# Designing a nanobody against a Pseudoalteromonas OmpA-like domain-containing protein

Target sequence: MRETLFIICLLFSGAAAAATESSSQSKINKLYSYSEYGGGDVIVKLSGNGPSCLAGYWLKKTDPGFQANLSILLAAYHANKDIVVTGHTDQIWSGSSGKYCHVYSVSYR

Starting nanobody, numbered sequentially rather than by an antibody scheme: QVQLQESGGGLVQAGGSLRLSCAASGSITSDDSMGWYRQAPGKQREFVAISPPTYRTPAGSVKGRFTISRDNAKNTVYLQMNSLEPEDTAVYYCNVATRDDEYWGQGTQVTVSA

Predicted starting complex, target first:
């Protein structure tokens, strides 16, 4: 059901026009902050990235939630806490060849 | 650990062709994305093309002129650049993105003279 819900999230959520996908509950593996690319984009790799967001997730510097999501990521990294990242599978970071999905939300578990 | 070695850059006249190569050493799989970026002086790094091309098409500025290809047995990605123009002058970087990390080459200079 949960993996089907990832595929079917488009059908059940009713909220998003674009597809979203959640990571496994997992820890941060890598966190990169780009001082200039994209105006200050951040990428994050989890030990359990989502099934199609294979490289990880990205925060766009101009997102209204950029600071809050970055703060949650920093806190989770330092506290070694499990998180779930949900990302837009059709909004892919332009900064490298990997499939990084644009962060929709970050949550503690 | 992955290391990348670019080659094939140089000086060429407008209208000419070049073929860039990037050989990866270390553990990569056919699912790991390999691609080309370029950076001209004073500009941000620009996406050129990726292999496999499943979620991004080549940049519009190079569409139809540049072709990416990949030899998985050699862990090597190629960029065939045709109909080169002075605006294509840049350092061209190879990139490999694995599930664990990002790897970038040192870059190879391409200079297109009028």
């Amino acid at each position: 059901m949960r993996e089907t819900l990832f595929i079917i999230c488009l059908l059940f959520s009713g909220a998003a026009a674009a597809a979203t996908e959640s990571s496994s509950q997992s820890k941060i593996n890598k966190l990169y902050s780009y001082s200039e690319y994209g105006g200050g984009d951040v990428i994050v790799k989890l030990s359990g990235n989502g099934p199609s967001c294979l490289a990880g997730y990205w925060l766009k510097k101009t997102d209204p939630g950029f600071q809050a999501n970055l703060s949650i990521l920093l806190a989770a990294y330092h506290a070694n806490k499990d998180i779930v990242v949900t990302g837009h599978t059709d909004q892919i970071w332009s900064g490298s060849s990997g499939k990084y999905c644009h962060v929709y939300s970050v949550s503690y578990r | 650990q992955v290391q990348l070695q670019e080659s094939g850059g140089g000086l060429v006249q407008a209208g000419g062709s070049l073929r860039l190569s990037c050989a990866a050493s270390g553990s990569i799989t056919s699912d790991d994305s390999m691609g080309w970026y370029r950076q001209a002086p004073g500009k941000q790094r620009e996406f050129v093309a990726i292999s496999p091309p499943t979620y991004r098409t080549p940049a519009g500025s190079v569409k139809g002129r540049f072709t990416i290809s990949r030899d998985n047995a050699k862990n090597t990605v190629y960029l065939q650049m045709n109909s080169l123009e002075p605006e294509d002058t840049a350092v061209y970087y190879c990139n490999v993105a694995t599930r664990d990390d990002e790897y970038w080459g040192q870059g190879t200079q391409v200079t297109v003279s009028a």

All structures and binding effects described here are computed predictions, not experimental findings.

## Step 1. Position 56

The first mutation changes the binder's arginine 56 to methionine, in CDR2. Predicted affinity declines from that of the incumbent, the best design so far, which here is the starting nanobody.

Arg56 hydrogen-bonds to the backbone of target Trp93 and Ser96. Methionine cannot donate such bonds and merely rests against target Ser94, while the neighbouring binder Tyr55 loses its own hydrogen bonds. This target loop seems to need a donor here, and arginine stays.

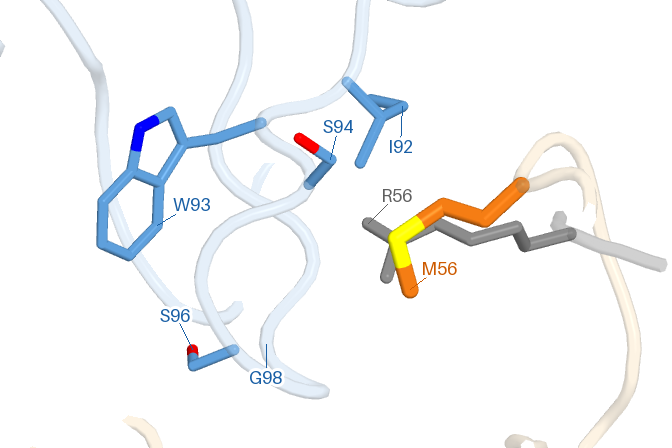
Arginine 56 (gray) to methionine (orange), with target residues in blue, including Trp93, Ser94 and Ser96. The close-ups each come from a single predicted structure, whose polar contacts are dashed; the discussion ignores those that don't recur across predictions.

## Step 2. Position 55

Changing tyrosine 55 to histidine, also in CDR2, puts predicted affinity far below the incumbent's.

Tyr55 lies against target Ile92, Gly98 and Lys99 and hydrogen-bonds to the backbone of Ser97 and Lys99. Histidine keeps no steady contact, perhaps because its smaller ring lacks the reach. New hydrogen bonds from binder Tyr37 and Arg99 do not compensate, and the mutation is dropped.

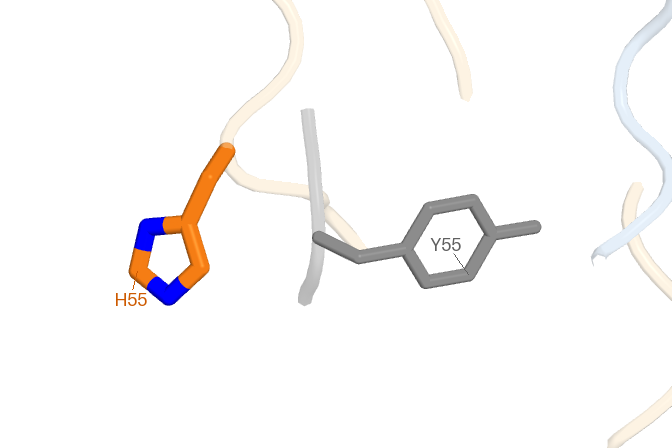
Tyrosine 55 to histidine, with the old binder laid onto the new pose and no target residue near enough to draw.

## Step 3. Positions 97 and 101

Two CDR3 mutations come together: alanine 97 to threonine and aspartate 101 to isoleucine. The predicted binding outlook is strongly negative.

The variant cannot be placed reliably on the target. In the incumbent, Ala97 just grazes target residues 96 to 98, while Asp101 forms a salt bridge with target Lys30 and a hydrogen bond with Tyr32. Isoleucine can make neither bond, and threonine may crowd the loop. Either could be responsible, and both are discarded.

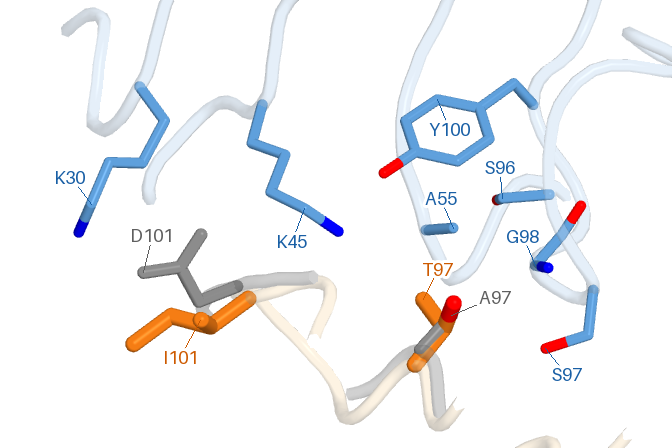
Alanine 97 to threonine and aspartate 101 to isoleucine, laid onto the earlier pose near target Lys30, Lys45 and Ser97.

## Step 4. Position 55

Mutating tyrosine 55 to arginine produces looser predicted binding than the incumbent's.

Arginine has length and hydrogen-bond donors, yet it holds none of tyrosine's contacts. Its positive charge may be unwelcome near target Lys99. Binder Gln44 also loses its bond to the backbone of target Glu36. Tyrosine is retained.

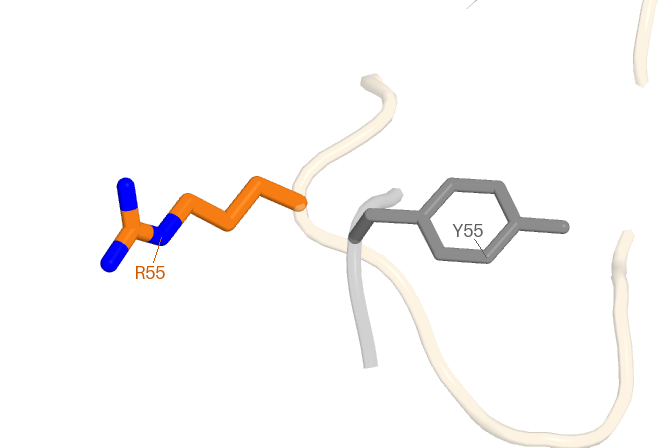
Tyrosine 55 to arginine, with the old binder laid onto the new pose and no target residue within drawing range.

## Step 5. Positions 55 and 100

This step changes tyrosine 55 to serine and, in CDR3, aspartate 100 to glutamate. Predicted affinity registers a decline from the incumbent.

Ser55 has no lasting contact with the target. Glu100, like the aspartate before it, only brushes target Asn29, Lys30 and Lys45. The missing tyrosine contacts are the more visible change, but the pairing prevents a firm attribution. Neither mutation is kept.

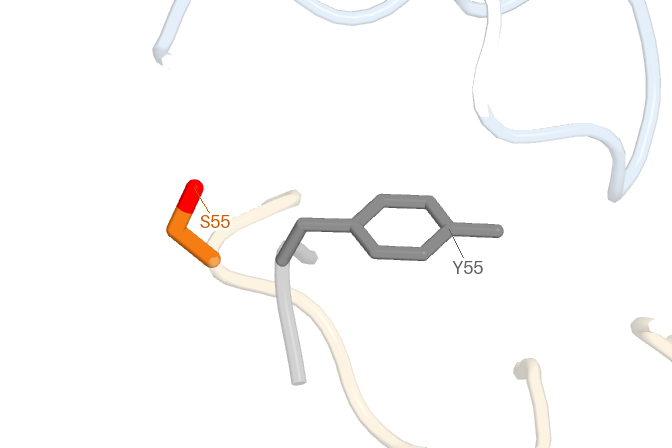
Tyrosine 55 to serine, with the old binder laid onto the new pose and no target residue close enough to show.

## Step 6. Position 56

After mutation of arginine 56 to glycine, predicted affinity stands far below the incumbent's.

Without a side chain, the bonds to target Trp93 and Ser96 disappear and the binder shifts its pose. Binder Arg45, Tyr55 and Asp101 also lose contacts. Together with the methionine result, this suggests that Arg56 helps orient the whole nanobody, and it remains in place.

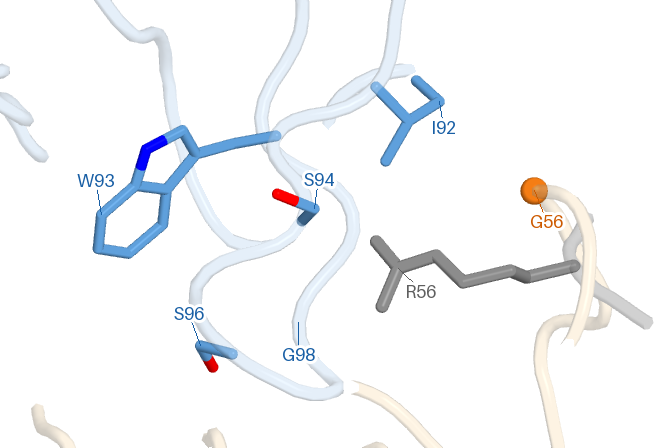
Arginine 56 to glycine, beside target Ile92, Trp93, Ser94 and Ser96.

## Step 7. Position 50

For isoleucine 50 to asparagine, in CDR2, the predicted binding outlook is positive.

Isoleucine simply leans against target Ser97. Asparagine preserves that contact and adds a hydrogen bond to the Ser97 backbone, probably satisfying a polar group that a hydrocarbon cannot. Nearby, binder Asn95 gains a bond to target Ser96 and Arg56 meets Ile92, while Tyr55 gives up its contacts with Ile92 and Ser97 and Ser33 loses its backbone bond. The Asn50 design becomes the incumbent.

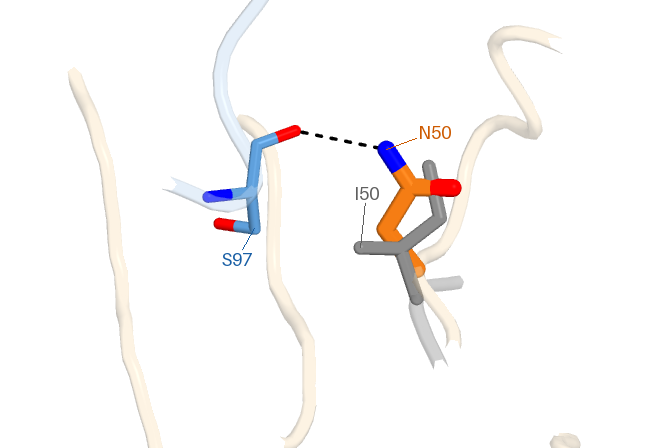
Isoleucine 50 to asparagine, next to target Ser97.

## Step 8. Positions 33 and 98

Changing serine 33 to isoleucine in CDR1 and threonine 98 to histidine in CDR3 produces much looser predicted binding.

No dependable pose emerges. Binder Ser33 had touched target Ser97 and bonded to its backbone, a role that a bulky nonpolar side chain is ill suited to fill. Binder Thr98 had bonded to target Lys45 through its backbone, which histidine could in principle also do. The effects cannot be separated, and both mutations are dropped.

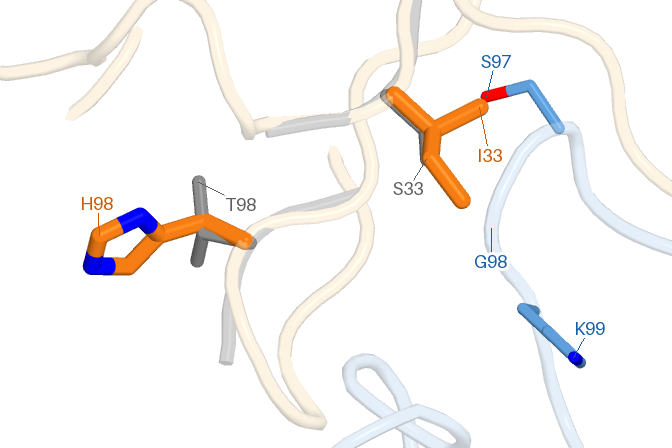
Serine 33 to isoleucine and threonine 98 to histidine, laid onto the earlier pose near target Ser97, Gly98 and Lys99.

## Step 9. Positions 33 and 53

Here the mutations are serine 33 to glycine and, in CDR2, proline 53 to serine. Predicted affinity shows an improvement over the incumbent.

Gly33 gives up serine's hydrogen bond and only skims target Ser97 and Gly98. However, the backbone of binder Gly35 now bonds to Ser97, binder Asp31 meets target Leu54, and Tyr55 settles against target Gly98. Glycine may let CDR1 fit more closely. Position 53 has no steady contact before or after, but replacing proline could relax CDR2, so neither mutation can claim the gain alone. Both enter the new incumbent.

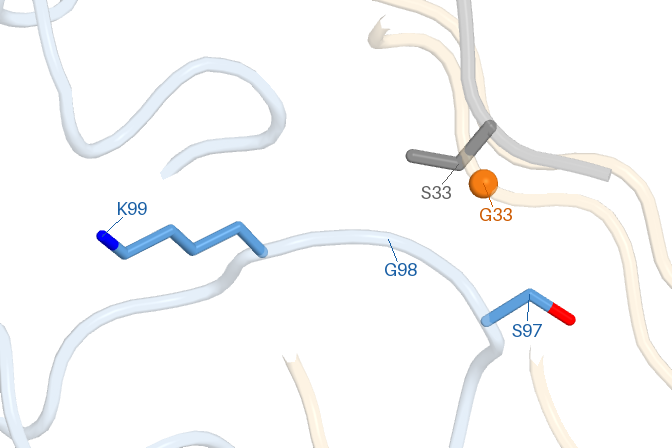
Serine 33 to glycine, beside target Ser97, Gly98 and Lys99.

## Step 10. Position 100

With aspartate 100 to glutamine, predicted affinity stands about level with the incumbent's.

The binder's backbone hydrogen bond at this position moves from target Lys30 to Asn29, and Asp101 regains a salt bridge to Lys30. Because residue 100 binds through its main chain, its side chain probably matters little. The incumbent keeps aspartate.

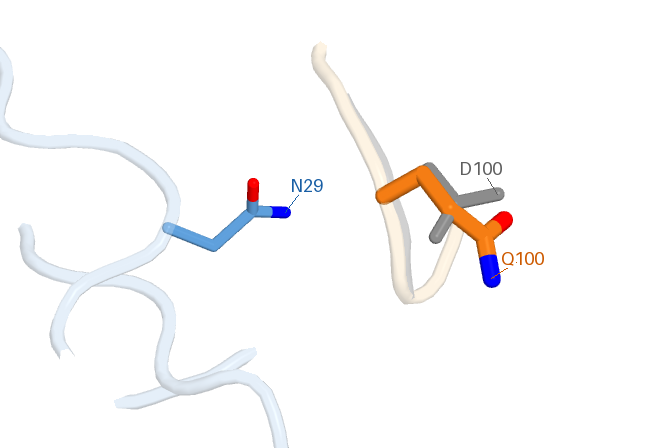
Aspartate 100 to glutamine, near target Asn29.

## Step 11. Positions 33 and 50

Glycine 33 to isoleucine is combined with asparagine 50 to leucine. The predicted outlook for binding is sharply negative.

Leu50 still touches target Ser97 but cannot hydrogen-bond to it, and Ile33 makes only glancing contact. The binder also loses the Asp31 contact with target Leu54 and the Tyr37 bond to target Ser94. Added hydrocarbon around this polar loop is a plausible cause, though each mutation's share is unknown. Both are rejected.

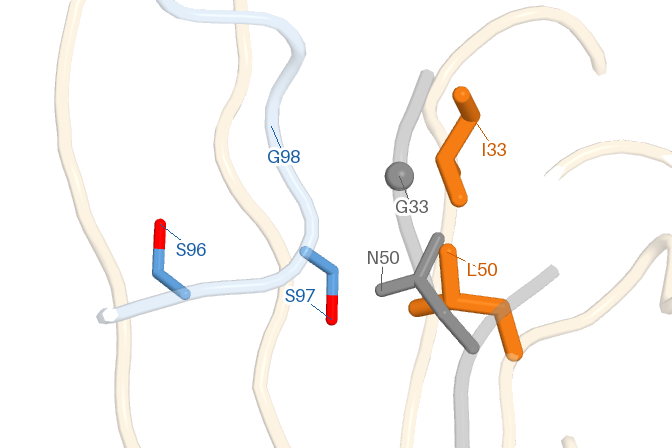
Glycine 33 to isoleucine and asparagine 50 to leucine, with target Ser96, Ser97 and Gly98.

## Step 12. Positions 50 and 101

Mutating asparagine 50 to methionine and aspartate 101 to alanine produces far weaker predicted binding than the incumbent's.

The modelled placement becomes uncertain. The pair removes the side chains that hydrogen-bond to target Ser97 and Tyr32, at separate parts of the interface. Either loss might be decisive, and neither mutation is carried forward.

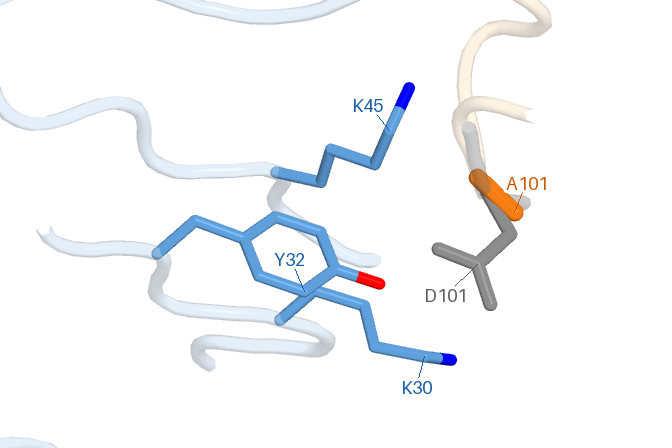
Aspartate 101 to alanine, laid onto the earlier pose near target Lys30, Tyr32 and Lys45.

## Step 13. Positions 35 and 56

The mutations are glycine 35 to leucine, in CDR1, and arginine 56 to threonine. Predicted affinity marks a steep decline from the incumbent.

Again no trustworthy pose is found. Leucine may obstruct the close approach that lets Gly35 bond to target Ser97, and threonine is probably too short to replace arginine at target Trp93 and Ser96. Since Arg56 has already proved sensitive, this says little about position 35 alone. The incumbent is unchanged.

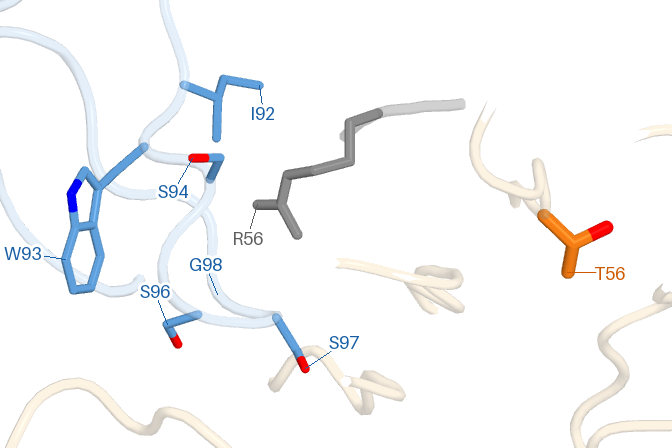
Arginine 56 to threonine, laid onto the earlier pose beside target Trp93, Ser94 and Ser96.

## Step 14. Positions 33 and 100

After glycine 33 to alanine and aspartate 100 to serine, predicted affinity stands roughly level with the incumbent's.

Ala33 fits against target Ser97, suggesting room for a methyl group, although binder Asp31 leaves target Leu54. Ser100 bonds through its backbone to target Asn29, as glutamine did. Binder Tyr55, Arg99 and Asp101 gain polar contacts, but with no net benefit the pair is not adopted.

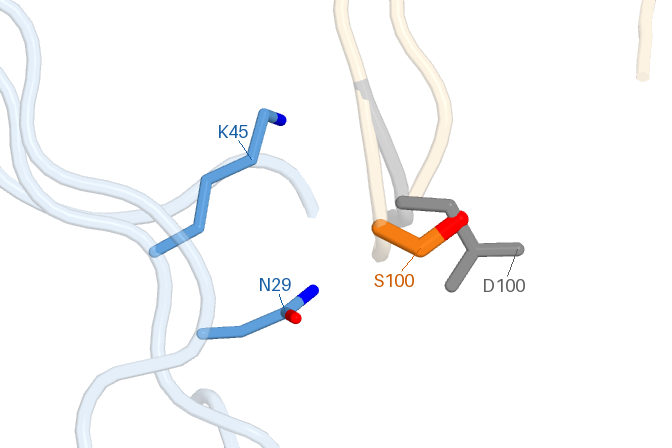
Aspartate 100 to serine, near target Asn29 and Lys45.

## Step 15. Position 55

For tyrosine 55 to serine, now on its own, the predicted binding outlook is neutral.

Serine loses tyrosine's contacts with target Gly98 and Lys99, but binder Thr54 comes to rest against Ile92 and Lys99. In this incumbent Tyr55 has already lost its hydrogen bonds, so there may be less to give up than in step 5, where position 100 also changed. A residue's value can evidently depend on its surroundings. Tyrosine stays.

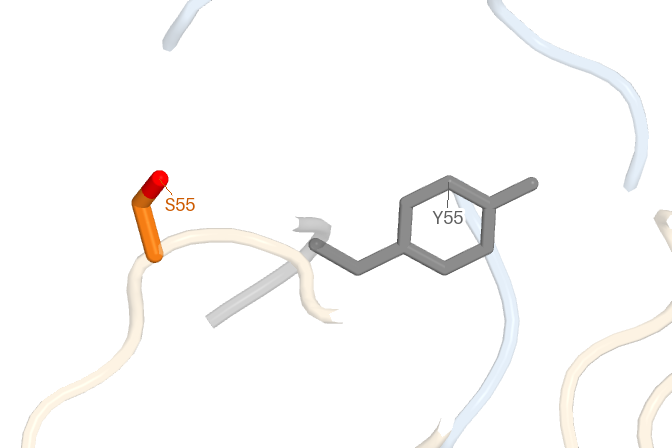
Tyrosine 55 to serine, with the old binder laid onto the new pose and no target residue near enough to appear.

## Step 16. Position 97

Changing alanine 97 to asparagine produces much looser predicted binding than the incumbent's.

Where alanine hardly reached the target, asparagine hydrogen-bonds to its Lys45, Ser96 and Tyr100 and presses against Gly98. Yet binder Gly35 loses its bond to target Ser97, Asn95 its bond to Ser96, and Glu102 its close fit against Tyr100. The larger side chain may disturb a better arrangement, so added bonds need not mean added affinity. Alanine is retained.

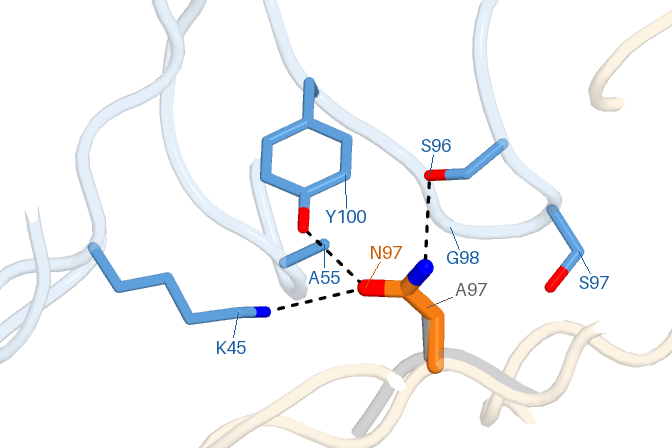
Alanine 97 to asparagine, among target Lys45, Ser96, Gly98 and Tyr100.

## Step 17. Positions 33 and 102

This step pairs glycine 33 to serine with glutamate 102 to aspartate, in CDR3. Predicted affinity shows a large decline from the incumbent.

Ser33 recovers its bond to target Ser97, but the Asp31, Gly35 and Tyr55 contacts gained in step 9 vanish. The shorter Asp102 keeps glutamate's bonds to target Ser96 and Tyr100 and adds a salt bridge to Lys45, while losing touch with Tyr32. These exchanges do not clearly explain so large a drop. Both mutations are discarded.

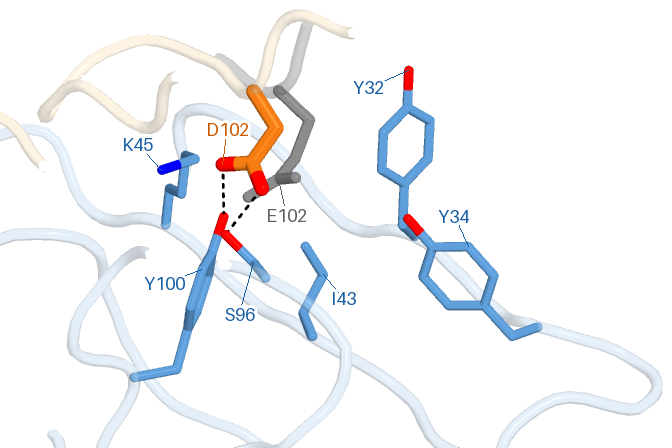
Glutamate 102 to aspartate, with target Tyr32, Lys45, Ser96 and Tyr100.

## The resulting design

The best design is the incumbent from step 9, carrying serine 33 to glycine, isoleucine 50 to asparagine and proline 53 to serine. It is predicted to bind far better than the starting nanobody, with a confidently modelled interface.

Final sequence: QVQLQESGGGLVQAGGSLRLSCAASGSITSDDGMGWYRQAPGKQREFVANSPSTYRTPAGSVKGRFTISRDNAKNTVYLQMNSLEPEDTAVYYCNVATRDDEYWGQGTQVTVSA

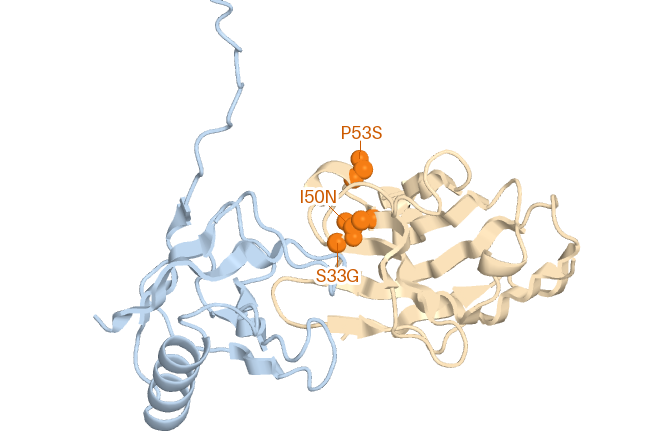
The final complex, with the target pale blue, the binder pale orange and side chains that differ from the start as orange spheres.

## What the target asks of a binder

The predictions favor hydrogen-bond partners for the target loop from Trp93 to Ser97, especially its backbone. On the binder, that means a long donor at 56, arginine, and a compact amide at 50, asparagine. Framework Tyr37 and CDR3 Asn95 also hold this loop, though neither was varied.

Beside the loop, small binder residues are favored: alanine at 97, glycine or alanine at 33, and probably glycine at 35. At the target patch formed by Lys30, Tyr32 and Tyr100, the favored designs keep Asp101 and Glu102, although these were changed only in pairs. Binder position 100 accepts other polar residues. Tyrosine is the safest choice at 55, with serine tolerated in the final background.

The predictions argue against removing Arg56, enlarging Ala97, crowding target Ser97 with hydrophobic side chains, or adding a hydrogen bond at the expense of those already holding the loop.